# Mutating a minibinder against a periplasmic mercury ion-binding protein

A cysteine, the first of a closely spaced pair, sits in a loop just ahead of a helix in the target, a periplasmic mercury ion-binding protein from Vibrionaceae. A 64-residue minibinder is modelled against this region through its second and third helices.

Target sequence: MKRLALALFSVVFLNSVSAKEQVVELDIPTMTCPVCPLTIKAALKKVEGVSNVETSLDDKLARVTFDDEITDIASIEKSTAEAGYPSTAKQRNNNE

Starting binder: NNEEMRKAAFRADIREIIEMAKEMGMYPLARQAEVFLEKEDDVHDMEEFVEIMKREIAEKRAAQ

Predicted starting complex, target first:
Amino acid sequence: MKRLALALFSVVFLNSVSAKEQVVELDIPTMTCPVCPLTIKAALKKVEGVSNVETSLDDKLARVTFDDEITDIASIEKSTAEAGYPSTAKQRNNNE
Amino acid sequence: NNEEMRKAAFRADIREIIEMAKEMGMYPLARQAEVFLEKEDDVHDMEEFVEIMKREIAEKRAAQ
């Protein structure tokens, strides 16, 4: 019984971490070059608490997945601004 | 270790690319590469950066 619970604990533990994660979309109008996404990603990945960064050069957006107990949107925006890419966080909404 | 040696090699490549971009008058690109070099610590992203930069430089030379 306890040994089976340990195996389930490992799987559940991975899923439970995702419950803290938040997603923010950043509007980055200066993302205009082919290497811009890589520089922005590098800057965001150095922010503690950021677990995933997706960039779109066509849309000039970055989607940042972060742990809101470790970091916040202001820190994320600051990181891109310090890299030379001022960004504005957009609120997620359900209507797409 | 091998990863740190690869990172050092890619950082050297990026520094050479920065100098070439400056010589070609591509100053905004050179500045972005300087920022990337300071921030990046992932060897796969460094490799991709080098590949893209080499392509952009080659395209600029072909246009001249």

All structures and outcomes here are predictions, with no measured affinities behind them. Each trial mutates the best design so far and is compared with it.

## Trial 1: phenylalanine 49 to tryptophan, glutamate 56 to tyrosine

In binder helix 3, Phe49 lies against target Val35 and Leu38, and Glu56 against target Pro34. The variant is inferior by the score, so the starting design stays. It has no reliable pose, leaving no contacts to explain why.

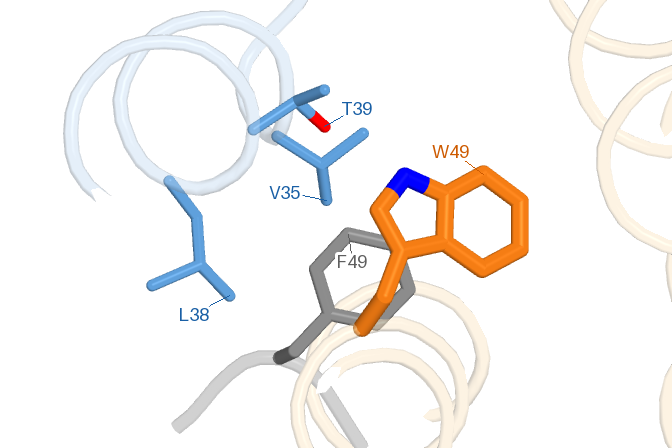
Phenylalanine 49 (gray) to tryptophan (orange), with target Val35, Leu38 and Thr39 (blue). The close-ups each come from a single predicted structure, whose polar contacts are dashed; the text counts only contacts that most of the models share.

## Trial 2: glutamine 32 to alanine

Gln32, in binder helix 2, rests on target Tyr85 and hydrogen-bonds to it. Alanine is far superior by the score and is carried forward. Ala32 makes a backbone hydrogen bond to target Thr39, suggesting that a small side chain lets the helices sit closer.

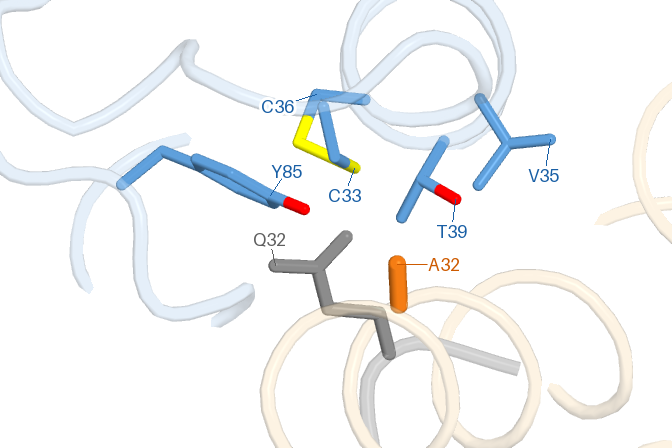
Glutamine 32 to alanine, with target Thr39 and Tyr85.

## Trial 3: proline 28 to glutamate

Pro28, early in binder helix 2, has no consistent target contact. The score is essentially unchanged, and proline stays. Glu28 hydrogen-bonds to target Thr32, but such a bond may merely replace one with water.

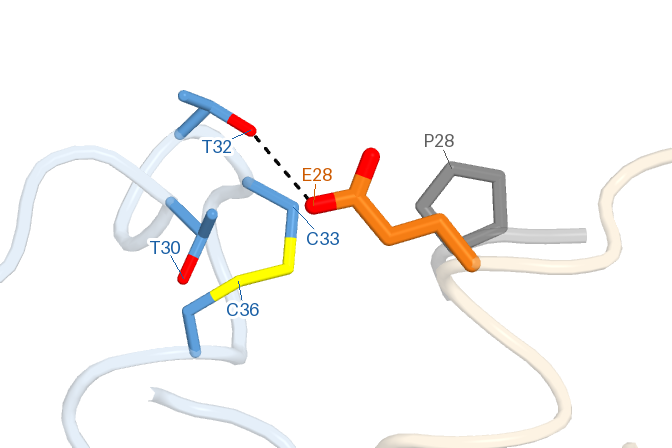
Proline 28 to glutamate, with target Thr32 and Cys33.

## Trial 4: alanine 32 to methionine

Binder Ala32 meets target Thr39 through its backbone hydrogen bond. By the score, methionine is inferior and is dropped. It reaches target Val35, Thr39 and Tyr85, but that bond disappears, perhaps because bulk holds the helices apart.

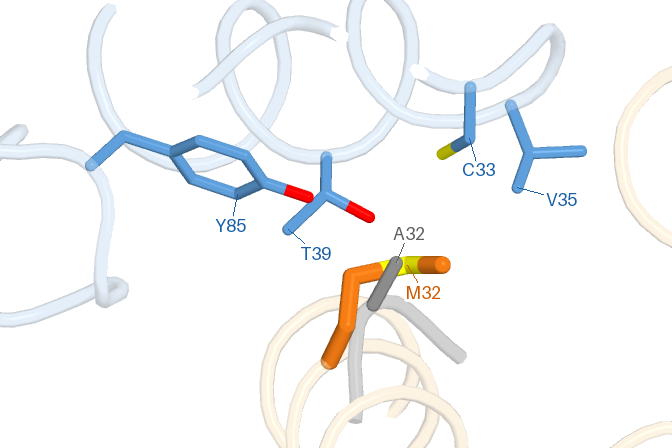
Alanine 32 to methionine, with target Val35, Thr39 and Tyr85.

## Trial 5: alanine 32 to glutamine, glutamate 40 to leucine

Binder Ala32 bonds to target Thr39, while Glu40, in a binder loop, touches target Ala42 and forms a salt bridge with Lys45. The pair is far inferior by the score and is discarded. No dependable pose emerges; undoing trial 2 could alone explain the loss.

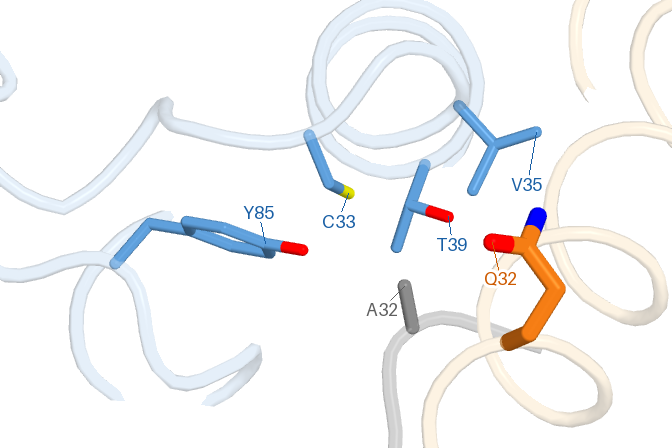
Alanine 32 to glutamine, overlaid on the earlier pose, with target Thr39 and Tyr85.

## Trial 6: lysine 39 to glutamine

Lys39, in binder helix 2, lies along target Ala42, Ala43 and Lys46. Glutamine proves inferior by the score, so lysine stays. Gln39 touches the same residues, and the contacts do not explain the difference.

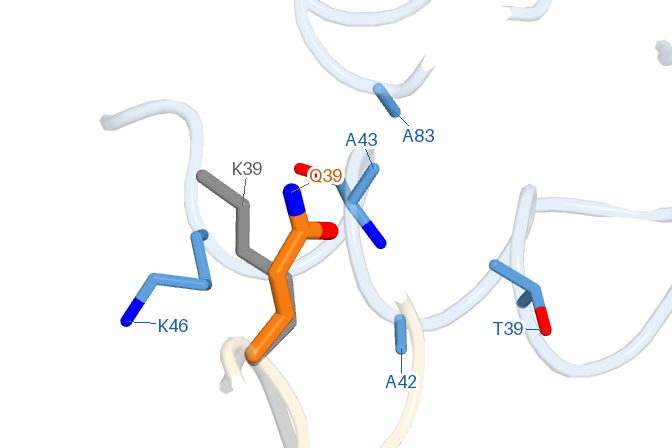
Lysine 39 to glutamine, with target Ala42, Ala43 and Lys46.

## Trial 7: leucine 29 to glutamate, glutamate 56 to arginine

Leu29, in binder helix 2, touches target Cys33, and binder Glu56 touches target Pro34. Far inferior by the score, this variant is set aside. Its placement is uncertain. New charges may suit this largely nonpolar patch poorly, though neither mutation is tested alone.

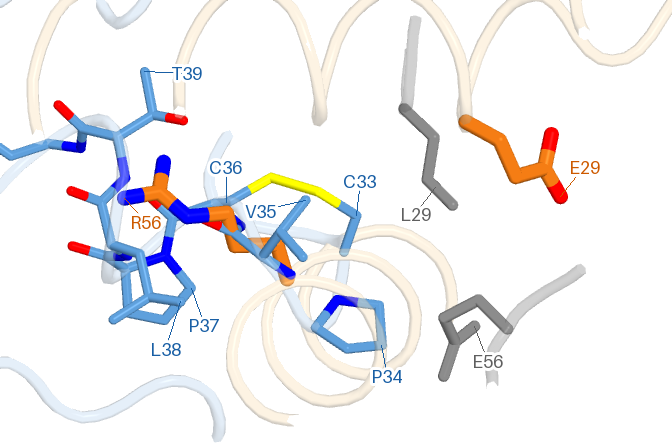
Leucine 29 to glutamate and glutamate 56 to arginine, overlaid on the earlier pose, with target Cys33 and Pro34.

## Trial 8: alanine 32 to glycine

This mutation removes the methyl group of binder Ala32, whose backbone bonds to target Thr39. The result is far inferior by the score, and alanine stays. Gly32 keeps the bond, so the likely cost is glycine's flexibility, which destabilizes helices.

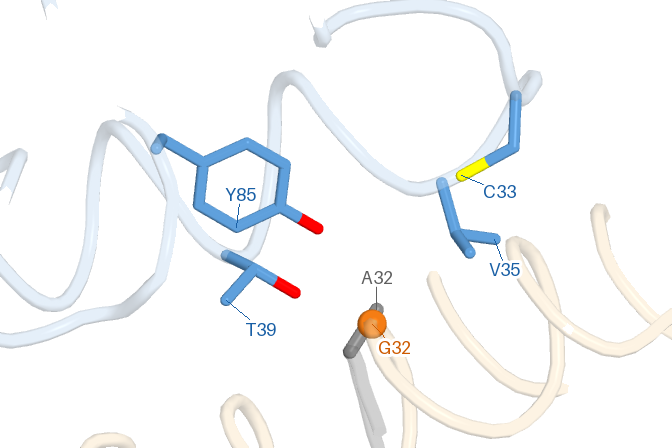
Alanine 32 to glycine, with target Val35 and Thr39.

## Trial 9: proline 28 to glutamate, phenylalanine 49 to methionine

Binder Pro28 lacks a steady partner, while Phe49 covers target Val35 and Leu38. The combination is superior by the score, and both mutations are kept. Glu28 grazes target Thr32, Met49 retains phenylalanine's partners, and binder Met53 leaves target Val35. Since Glu28 alone was neutral, flexible Met49 probably supplies the gain, although the two could cooperate.

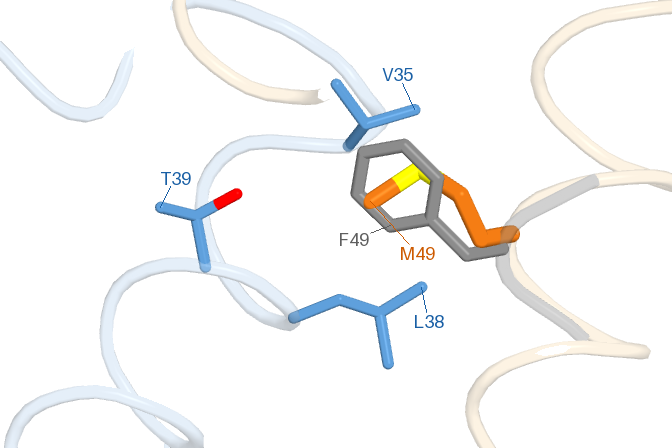
Phenylalanine 49 to methionine, with target Val35 and Leu38.

## Trial 10: glutamate 40 to tryptophan, glutamate 48 to tyrosine

Binder Glu40 touches target Ala42 and pairs with Lys45; Glu48, in binder helix 3, leans on target Leu38. The variant is far inferior by the score and is dropped. Both rings keep those partners, without the salt bridge. Added bulk or lost negative charge may be responsible.

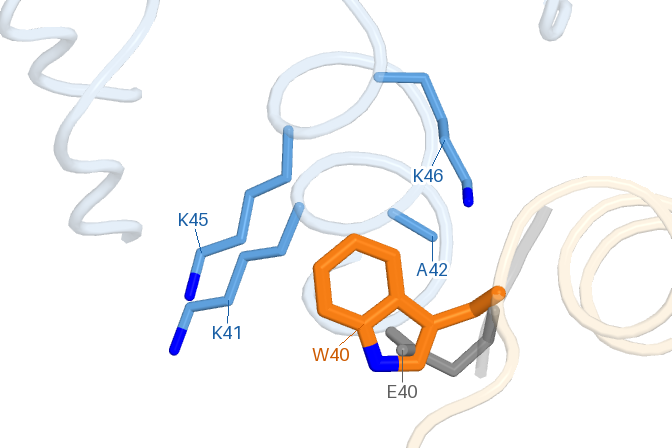
Glutamate 40 to tryptophan, with target Ala42 and Lys45.

## Trial 11: alanine 32 to isoleucine, lysine 39 to methionine

Binder Ala32 bonds to target Thr39, and binder Lys39 now spans target Ala42, Ala43, Lys46 and Ala83. By the score the pair is far inferior, and neither is kept. No trustworthy pose results. Branched isoleucine may crowd the helices, but both positions have already proved sensitive.

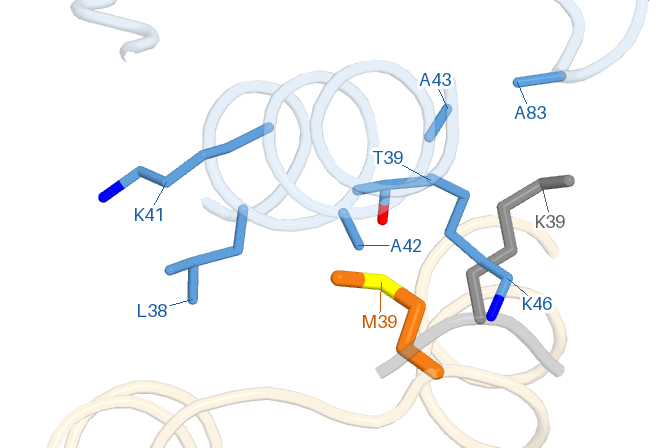
Lysine 39 to methionine, overlaid on the earlier pose, with target Ala42, Ala43 and Lys46.

## Trial 12: arginine 31 to valine, glutamate 48 to methionine

Arg31, in binder helix 2, brushes target Ala83, Gly84 and Tyr85, while binder Glu48 contacts target Leu38. The score is about level, so the best design so far stands. Val31 makes no lasting contact and Met48 still meets Leu38, suggesting that neither original charge is essential.

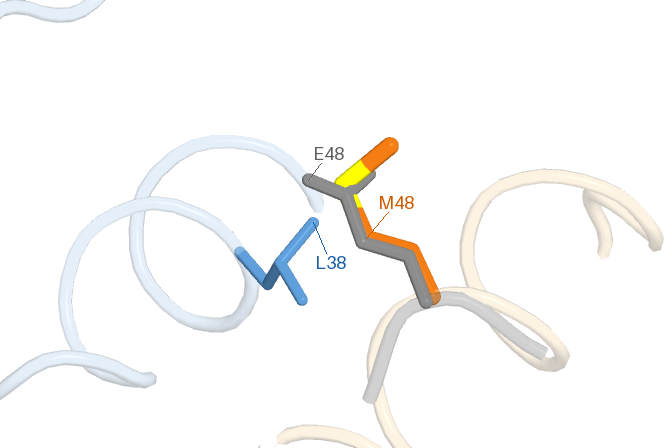
Glutamate 48 to methionine, with target Leu38.

## Trial 13: leucine 29 to methionine, glutamate 40 to alanine

Binder Leu29 now rests on target Val35, and binder Glu40 meets target Ala42 and Lys45. This variant is superior by the score and becomes the best design so far. Met29 keeps leucine's contact, while Ala40 only skims Ala42. The salt bridge appears dispensable, but this trial cannot separate the two mutations.

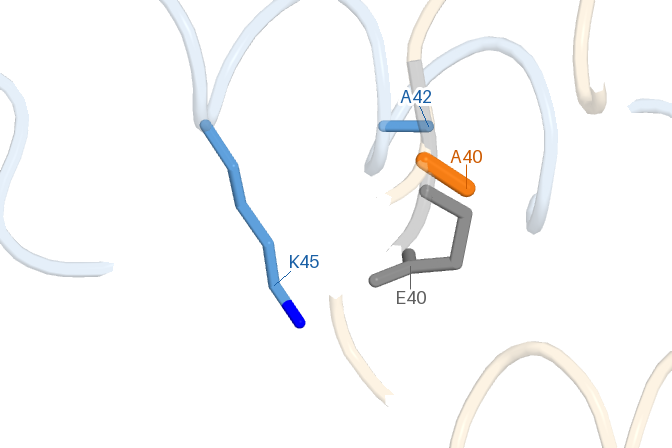
Glutamate 40 to alanine, with target Ala42 and Lys45.

## Trial 14: alanine 32 to leucine, phenylalanine 36 to tryptophan

Binder Ala32 bonds to target Thr39; one turn along, Phe36 covers target Leu38, Thr39 and Ala42. The pair comes out far inferior by the score and is discarded. The binder cannot be placed confidently, plausibly because larger side chains overfill the middle of the interface.

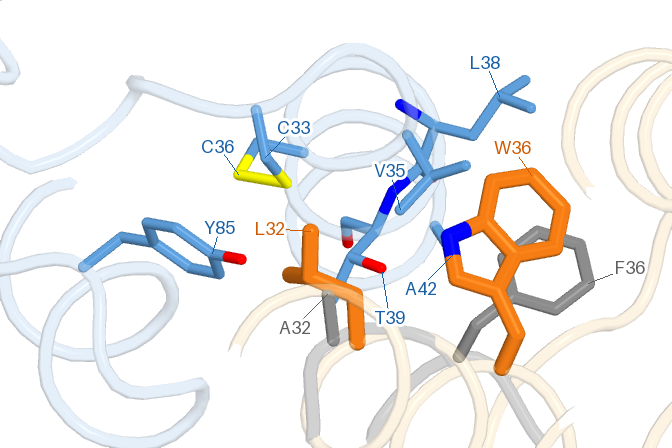
Phenylalanine 36 to tryptophan and alanine 32 to leucine, overlaid on the earlier pose, with target Leu38, Thr39 and Ala42.

## Trial 15: methionine 29 to tyrosine, valine 35 to tryptophan

Binder Met29 touches target Val35, while the binder's own Val35, in helix 2, meets target Thr39 and Ala83. The variant is far inferior by the score and is dropped. Both rings keep these contacts, and Trp35 adds target Glu82. However, binder Glu28 loses target Cys33 and binder Lys39 loses target Ala43, as though bulk pries the helix away.

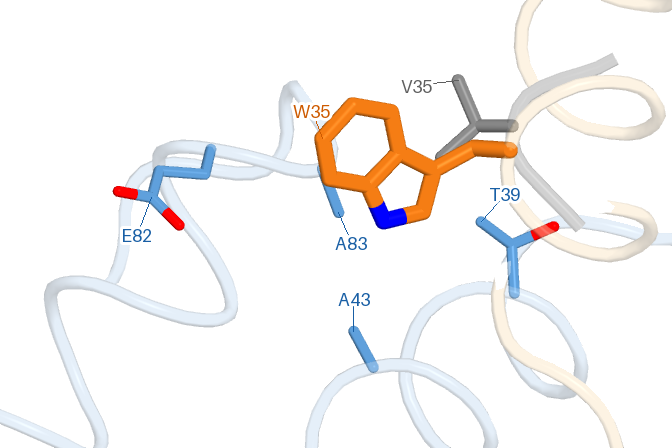
Valine 35 to tryptophan, with target Thr39, Glu82 and Ala83.

## Trial 16: methionine 29 to leucine

Binder Met29, against target Val35, returns to leucine. The score hardly moves, and methionine stays. Leu29 makes the same contact, and binder Asp42 gains a salt bridge to target Lys45. The tie points to Ala40 as the likely source of the gain in trial 13.

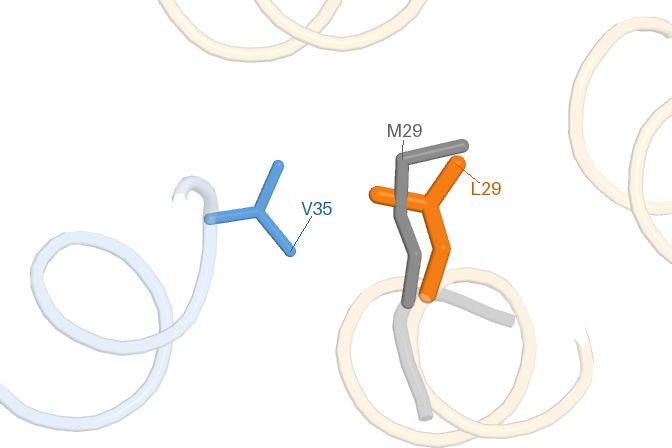
Methionine 29 to leucine, with target Val35.

## Trial 17: valine 35 to threonine, isoleucine 52 to tyrosine

Binder Val35 meets target Thr39 and Ala83; Ile52, in binder helix 3, touches target Pro34 and Val35. The variant is comparable by the score and is not adopted. Thr35, similar to valine in shape, keeps its partners, while Tyr52 switches to target Leu38, perhaps an even trade.

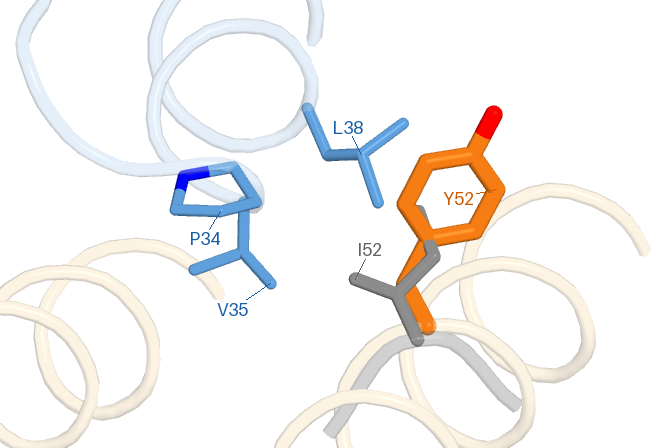
Isoleucine 52 to tyrosine, with target Pro34, Val35 and Leu38.

## Trial 18: phenylalanine 36 to valine, methionine 49 to glycine

Binder Phe36 covers target Leu38, Thr39 and Ala42, and binder Met49 covers target Val35 and Leu38. Far inferior by the score, the pair is rejected. Val36 loses Ala42, Gly49 scarcely reaches Leu38, and the binder shifts. Its Met46 and Met53 pick up target Leu38 and Val35 respectively, while its Glu28 and Met29 lose their contacts. The smaller residues probably leave a gap in the nonpolar core.

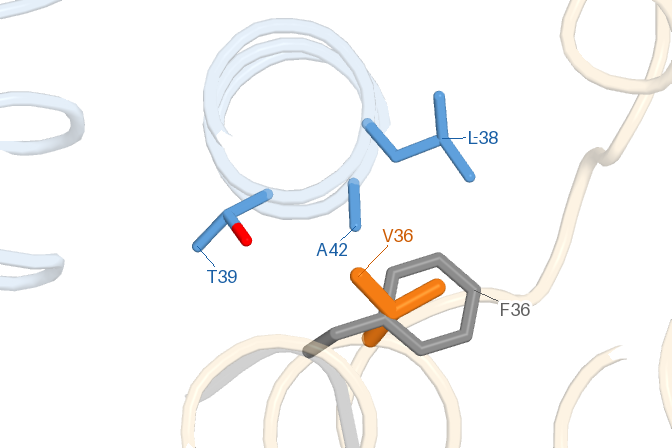
Phenylalanine 36 to valine, with target Leu38, Thr39 and Ala42.

## The resulting design

The best overall is the design from trial 13, far superior to the start by the score, with a confidently predicted interface. It carries Glu28, Met29, Ala32, Ala40 and Met49.

Final sequence: NNEEMRKAAFRADIREIIEMAKEMGMYEMARAAEVFLEKADDVHDMEEMVEIMKREIAEKRAAQ

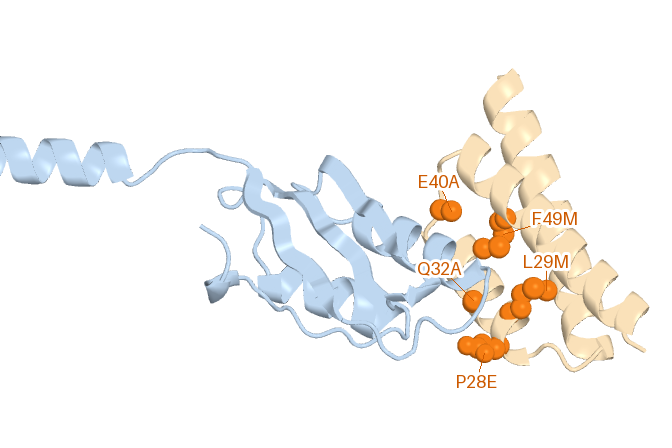
The final complex, with the target pale blue, the binder pale orange and side chains that differ from the start as orange spheres.

## What this target wants from a binder

The predictions favor a close, largely nonpolar fit around target Val35, Leu38, Thr39 and Ala42. The clearest preference is alanine at binder position 32, small yet helix-forming. Around it on the binder, they favor phenylalanine at 36, flexible methionine at 49, lysine at 39 and probably alanine at 40. Leucine or methionine serves at 29, and a compact side chain at 35. Binder Glu48, Ile52 and Glu56 cover target Leu38 and Pro34, while binder Glu28 and Asp45 add polar contacts to target Thr32 and Lys45.

The predictions disfavor glycine or larger residues at binder position 32. On evidence from paired mutations only, they also disfavor tryptophan at 35, 36, 40 or 49, and shrinking 36 and 49 together. An extra hydrogen bond or salt bridge at the edge is predicted to matter less than the fit at the center.